The surface the binder covers on this target, an HNHc domain containing protein, is made of a helix with charged side chains, the glycine- and cysteine-rich loop that follows it, and a neighbouring, largely nonpolar loop that runs into a short strand.

Target sequence: MRAWREANRERSREHSREWRNKKLANASPEEEERIRQAERDKTKRNQDRVRREVFEAYGGFVCACCGETQPMFLSIDHINNDGAEERRSGKYGSSGTAFYLWLRKNAFPAGYQVLCMNCQVGKHRNGGVCPHQCKV

The binder is an antibody Fv, starting from: VH: EVKLLESGPGLVAPSESLSITCTISGFDLSDSSVSWIRQPPGKGLEWLGVIRPSGLTIFNSLFKSRLSITRDNSKSQVFLEMDSLQTDDTAMYYCAKRSVEELRDYWGQGTSVTVSS VL: EIVMTQSPKFMSTSIGDRVNITCKATQNVYNFLTWYQQKPGQSPQALIFLANRRFTGVPARFTGSGSGTDFTLTINNVKSEDLADYFCLQRANGIQTFGSGTKLEIK

Here is the predicted structure of the unmutated complex.
């Protein structure tokens, strides 16, 4: 059963590659660019949906330290600064999207927050404490 | 304008099932989480669960064996189902969401459910 | 399971007073703490998120503080419209838990 399912998935992927390659081989340069752009747009939309769901689960597009709301500045921070160790563990692939999919697959576990990039760097440099939350 | 409206049976006999519909407007349900909360008369708020855009559901452990949350994005509706009702399930039932873009909560007005013979 | 305990259960105060309502968690919830207000006959309305940030439109006299397990909602210069029940909510681990609630009455 497992071997049959894997073989069937591989045949499906191969069929899709063959169809795509045939379409591109007959395309003008302008048509080839339209096809490739549509694929990039679909990938971007899917990544945006995953990112939105992750951020929603962790409190929205707002930095938990400074309140920054520009989505381009925000990412998911490891509260205990253990992200490098976690990435080395092999739990998920190396991309940011792989991390977000892993968070969703595991029902958005505790230990993560939304921070802007400045607050992430500041927290790392300030011994695990975001500088805006420092008492001194 | 974001709105949520709960619609339920009002009166349910003990041991029967509850079905409540949350109808939404003013946002895209396919991109939003919706939570369910109840409030027994004269008592506090109890979080029941959430359905996320991916279809992932998370339930309060006290109710997990009796709850189901589903949705129909084409109708802009979320459904709460609860089995084996008892009189202490009498409560006002709410659906709610947080807008991640506006950083606001939106709650329905609630629907009253009484469990009585 | 994370339990959220509020105190006091009931409070009677006068217009212009300062009121503190506390919420204590049985486990570290970091800053994932929300405060709600529920006026008589109404649905709850959110006041504070991430322990100390006001939602849009919430008056500055409402402030939140604390982190970890101990949190406080402070109402400065209490007004007659602040008559309500107040609830905290934790959302640190996917499961959300409301506090036991505080009823604020105005003399």

Residues are numbered sequentially along each chain, not by an antibody scheme. All structures here are computed, and every statement about binding is a prediction from a modelled interface, not a measurement.

At the start, the heavy chain lies over the target's helix around Glu53 and Glu56 and reaches Phe108. The light chain covers the target's loop from Val62 to Cys66, along with Ile79 and Gln113.

## Design 1: light-chain N93S

Light-chain Asn93, in CDR-L3, only grazes the target's Phe108 and Ala110. Its replacement by serine is predicted to impair binding, so the starting Fv remains the running best. The variant cannot be placed reliably on the target, and the faint original contacts do not explain the loss.

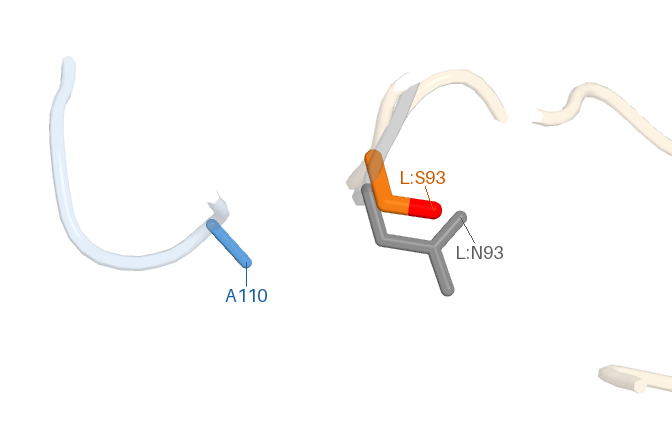
Light-chain N93S beside target Ala110, with the old side chain in gray, the new one in orange and the target in blue. Throughout, dashed lines are the polar contacts of just the one model drawn; the description keeps to bonds found in a majority of the models.

## Design 2: light-chain F49K

Lysine replaces light-chain Phe49, a framework residue that rests against the target's Val62. Predicted affinity is lower than for the running best, and phenylalanine stays. No dependable pose emerges, but a flexible, charged side chain is probably a poor substitute for a ring covering a nonpolar valine.

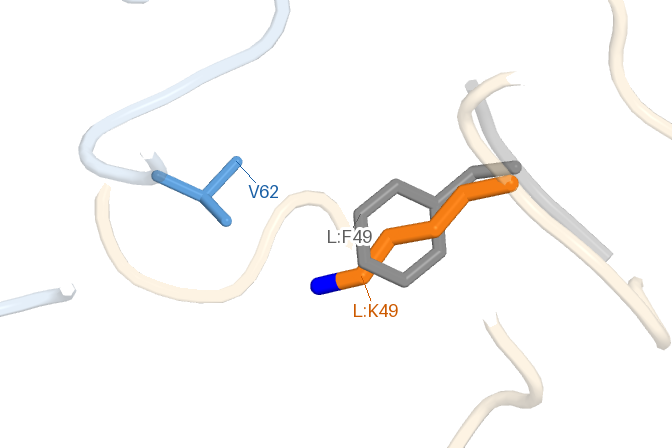
Light-chain F49K near target Val62, with the variant laid onto the earlier design's pose.

## Design 3: heavy-chain V100I

Heavy-chain Val100, in CDR-H3, sits against the target's Glu56, Gly60 and Phe61, where the helix gives way to the loop. Isoleucine lengthens it by one carbon. The predicted effect is negative, and the running best is unchanged. The model is too uncertain to show new contacts, though the site may lack room for a longer branched side chain.

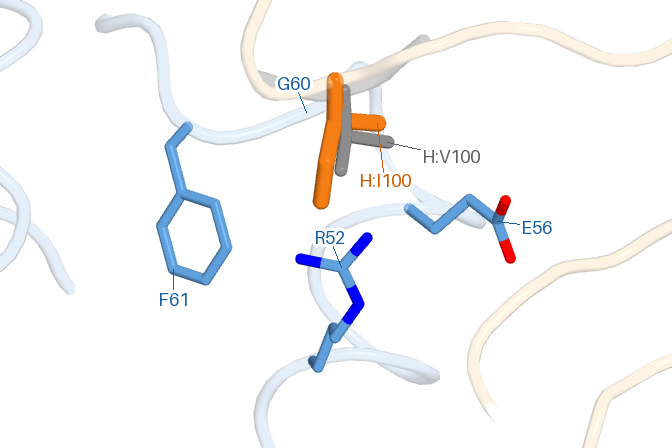
Heavy-chain V100I among target Arg52, Glu56, Gly60 and Phe61.

## Design 4: light-chain F32L

In CDR-L1, light-chain Phe32 lies against the target's Ile79 and Gln113. Leucine keeps the position nonpolar while removing the ring. This replacement is predicted to impair binding and is dropped. With no trustworthy pose to inspect, one plausible reading is that a flat aromatic face covers this surface in a way that leucine cannot.

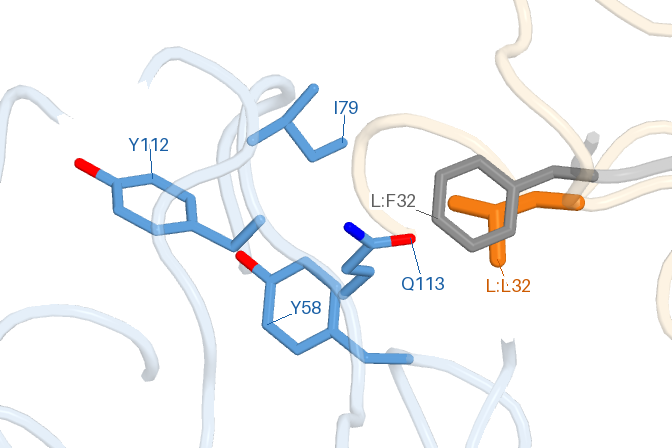
Light-chain F32L with target Tyr58, Ile79, Tyr112 and Gln113.

## Design 5: light-chain R53F

Light-chain Arg53, in CDR-L2, hydrogen-bonds to the backbone of the target's Cys65 and Cys66. With phenylalanine in its place, predicted affinity is much higher, and this design becomes the running best.

The ring lies against the target's Ala64, Cys66 and Gly67. Elsewhere, heavy-chain Asp31 gains a salt bridge to target Arg49, and light-chain Phe32 trades its contact with target Ile79 for one with Tyr58. The small residues of the cysteine loop likely offer a shallow surface that suits a ring, whereas arginine's hydrogen bonds have to compete with water. The more distant changes may also contribute.

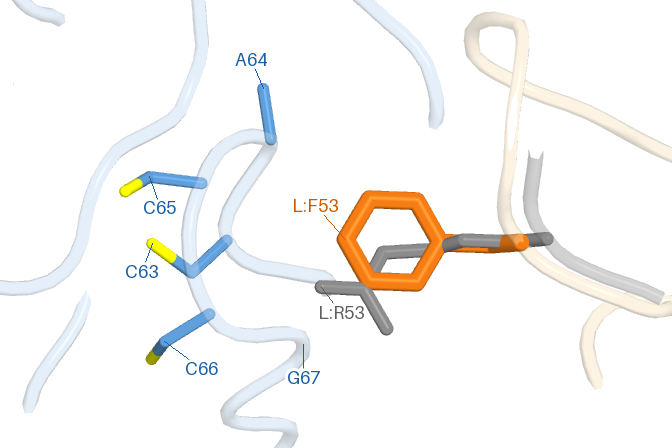
Light-chain R53F beside the target loop from Cys63 to Gly67.

## Design 6: light-chain F53W

Tryptophan now replaces light-chain Phe53, enlarging the ring that touches the target's Ala64, Cys66 and Gly67. The predicted effect is strongly negative, so the running best keeps phenylalanine. The variant has no reliable placement. Aromatic character alone seems insufficient here, and the larger indole may not fit between the antibody and the loop.

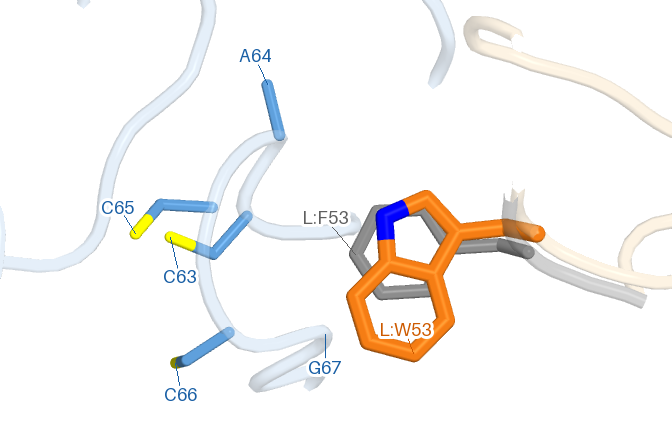
Light-chain F53W with target Cys63, Ala64, Cys65, Cys66 and Gly67.

## Design 7: heavy-chain V100P

Proline replaces heavy-chain Val100, which still contacts the target's Glu56, Gly60 and Phe61. The change is predicted to improve binding and joins light-chain R53F in the running best.

Proline keeps those contacts, adds one with target Arg52, and forms a backbone-to-backbone hydrogen bond with target Phe61. Its neighbour, heavy-chain Glu101, now also leans on Phe61. Proline has no backbone NH, so it must accept the bond through its carbonyl. Its compact ring probably holds CDR-H3 in a suitable shape without the extra reach of isoleucine.

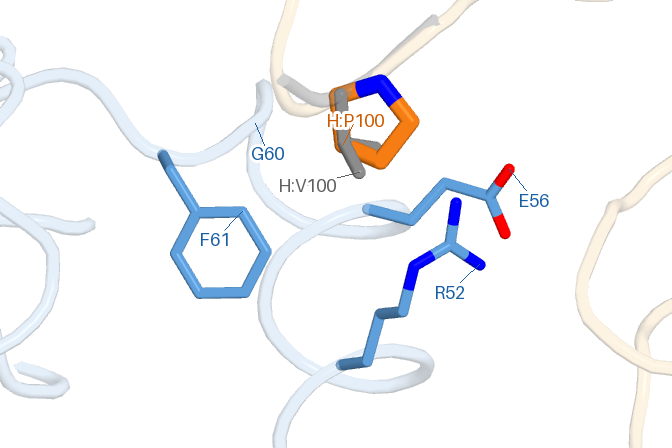
Heavy-chain V100P among target Arg52, Glu56, Gly60 and Phe61.

## Design 8: heavy-chain S32H

Heavy-chain Ser32, in CDR-H1, makes only glancing contact with the target's Arg52 and Glu56. Histidine here leaves predicted affinity about the same and is not carried forward. It hydrogen-bonds to target Arg52, but heavy-chain Ser33 loses its backbone hydrogen bond to target Glu56, so gain and loss may cancel.

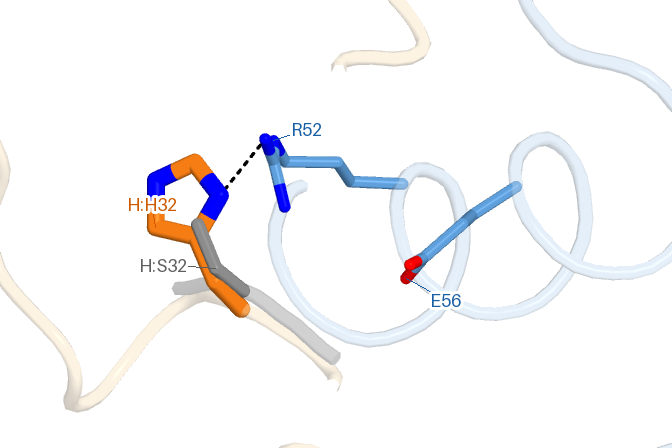
Heavy-chain S32H near target Arg52 and Glu56.

## Design 9: heavy-chain L103D

Aspartate replaces heavy-chain Leu103, a CDR-H3 residue resting on the target's Val62. Predicted affinity is much lower, and the running best retains leucine. The complex cannot be modelled with confidence. The likely cost is losing nonpolar contact while pressing a charge against valine, which echoes light-chain F49K with the opposite charge.

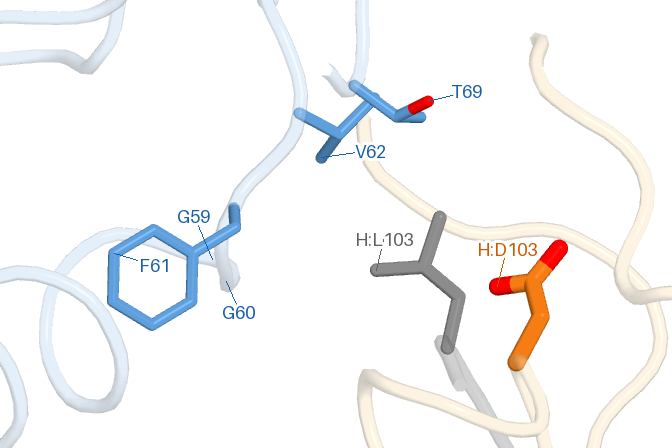
Heavy-chain L103D laid onto the earlier design's pose, with target Gly59, Gly60, Phe61, Val62 and Thr69.

## Design 10: heavy-chain R52Y

Heavy-chain Arg52, in CDR-H2, lies against the target's Ala57 and Phe108 and is replaced by tyrosine. The predicted effect is positive, and the replacement enters the running best.

Tyrosine keeps both contacts and also touches target Glu53. Heavy-chain Ile58 regains the contact with target Ala107 that it has in the starting Fv, while heavy-chain Ser33 loses its backbone hydrogen bond to target Glu56. Arginine makes no salt bridge to the target here, so an aromatic ring probably serves the nonpolar patch better, without the cost of burying a charge.

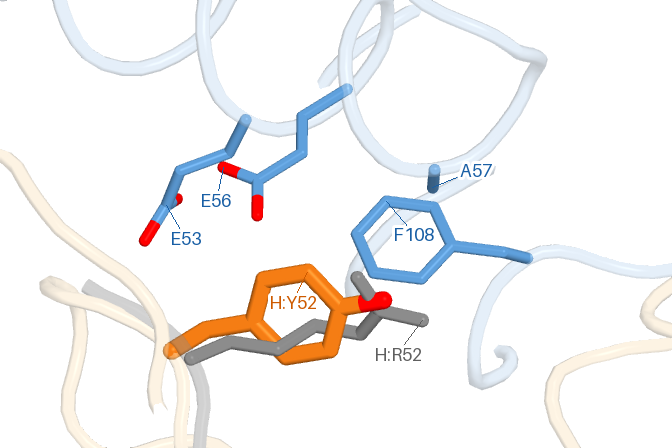
Heavy-chain R52Y with target Glu53, Glu56, Ala57 and Phe108.

## Design 11: heavy-chain S54R

Heavy-chain Ser54, in CDR-H2, hydrogen-bonds to the target's Glu53 through both backbone and side chain, and touches target Arg104. Arginine at this position is predicted to impair binding and is not kept.

The new side chain touches both target residues, but the hydrogen bonds are gone and its positive charge sits close to that of Arg104. These costs likely outweigh a contact gained between heavy-chain Leu56 and target Ala107. A nearby glutamate does not guarantee that an arginine will form a salt bridge.

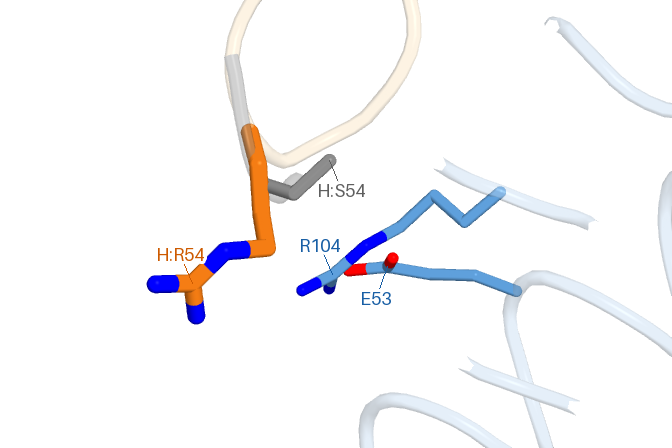
Heavy-chain S54R beside target Glu53 and Arg104.

## Design 12: light-chain R91S

In the running best, light-chain Arg91 of CDR-L3 hydrogen-bonds to the backbone of the target's Glu56. Shortening it to serine has a roughly neutral predicted effect, and arginine stays. Serine makes no consistent contact with the target, which suggests that the original bond adds little on balance.

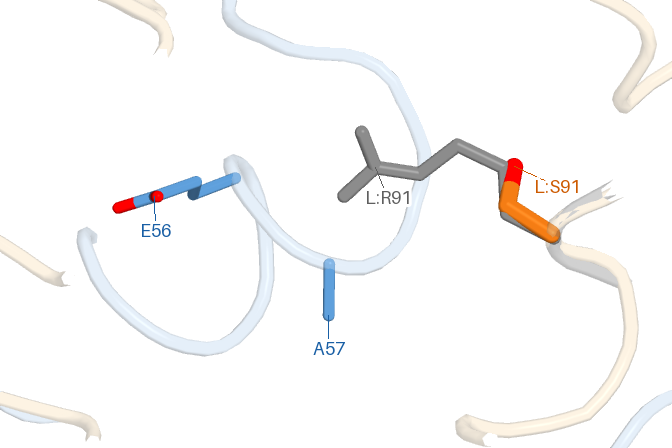
Light-chain R91S with target Glu56 and Ala57.

## Design 13: light-chain N31K

Lysine replaces light-chain Asn31, a CDR-L1 residue that only brushes the target's Ala64 in the running best. Predicted affinity is essentially unchanged, so the replacement is not adopted. Lysine hydrogen-bonds to the Ala64 backbone, but restraining a long, well-hydrated side chain may cost as much as the bond returns.

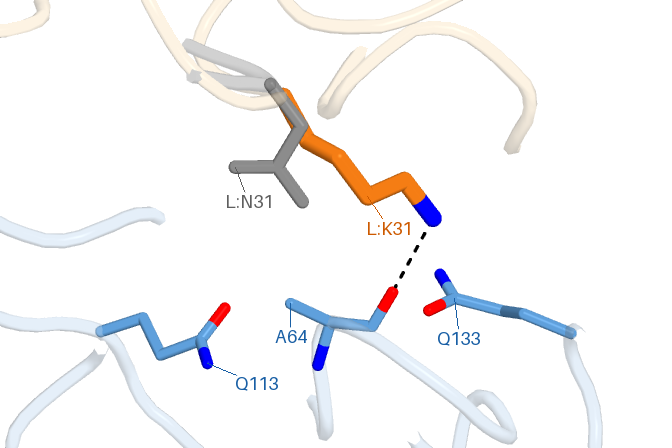
Light-chain N31K with target Ala64, Gln113 and Gln133.

## Design 14: light-chain N93S

Serine again replaces light-chain Asn93, which now lightly touches the target's Ala107, Phe108 and Ala110. The predicted effect is about neutral, and the running best stands. Serine rests against target Ala110, and light-chain Gly94 gains a backbone-to-backbone hydrogen bond with target Phe108, with no evident benefit. The same replacement is predicted to impair binding in the starting Fv, so its effect appears to depend on the rest of the interface.

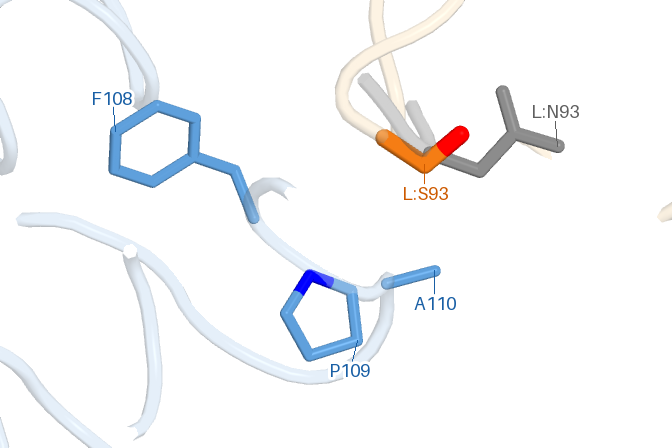
Light-chain N93S beside target Phe108, Pro109 and Ala110.

## Design 15: light-chain F32Y

Tyrosine adds a hydroxyl to light-chain Phe32, which contacts the target's Tyr58 and Gln113. Predicted affinity stays about level with the running best, and phenylalanine is retained.

Tyrosine touches target Tyr58 and Ala110 and hydrogen-bonds to the backbone of Gly111 and Tyr112. Light-chain Tyr30 gains contact with target Ala110 and Gly111, and light-chain Leu50 with target Gly59. However, the ring no longer rests on Gln113, and light-chain Arg91 loses its bond to target Glu56. The interface seems to rearrange without net gain, and the contrast with leucine suggests that the ring is what matters.

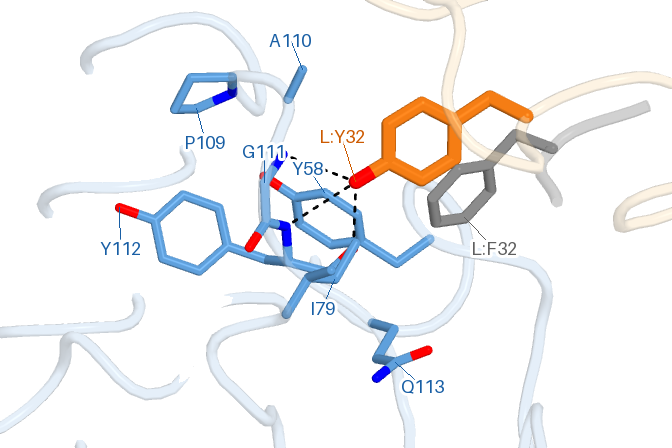
Light-chain F32Y with target Tyr58, Ile79 and the stretch from Pro109 to Gln113.

## The resulting design

The best overall is design 10, which carries light-chain R53F + heavy-chain V100P + heavy-chain R52Y. Its predicted affinity is much higher than that of the starting Fv, although confidence in its modelled interface is only moderate.

Final sequence: VH: EVKLLESGPGLVAPSESLSITCTISGFDLSDSSVSWIRQPPGKGLEWLGVIYPSGLTIFNSLFKSRLSITRDNSKSQVFLEMDSLQTDDTAMYYCAKRSPEELRDYWGQGTSVTVSS VL: EIVMTQSPKFMSTSIGDRVNITCKATQNVYNFLTWYQQKPGQSPQALIFLANFRFTGVPARFTGSGSGTDFTLTINNVKSEDLADYFCLQRANGIQTFGSGTKLEIK

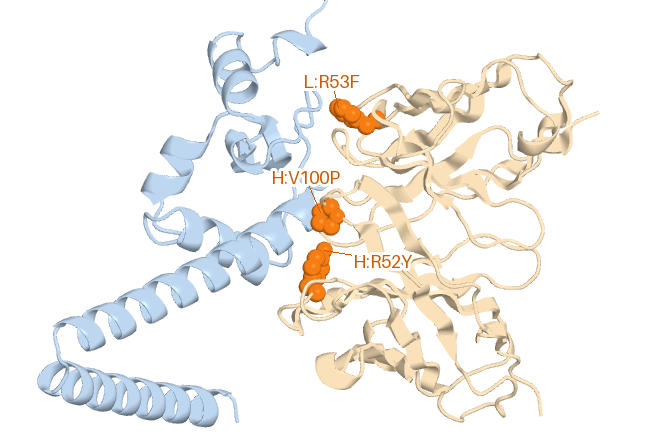
The whole final complex, with the target in pale blue, the binder in pale orange and the side chains that differ from the start as orange spheres.

## What this target wants from a binder

The predictions favor aromatic rings over arginine at two sites: light-chain Phe53 on the target's Ala64, Cys66 and Gly67, which brings the largest predicted gain, and heavy-chain Tyr52 on the target's Glu53, Ala57 and Phe108. They also favor compact heavy-chain Pro100 against target Phe61, nonpolar cover for target Val62 from heavy-chain Leu103 and light-chain Phe49, and either phenylalanine or tyrosine at light-chain position 32.

Along the charged helix, the model keeps polar partners: heavy-chain Ser54 for target Glu53, heavy-chain Ser33 for target Glu56, and heavy-chain Glu101 for target Arg52. Of these, only Ser54 is tested by a replacement.

The predictions disfavor charges beside target Val62, arginine at heavy-chain position 54 near target Arg104, leucine at light-chain position 32, and extra bulk at light-chain position 53 or heavy-chain position 100. New hydrogen bonds from CDR-H1, CDR-L1 and CDR-L3 bring no clear predicted gain, so well-fitted nonpolar contact looks the more promising route on this surface.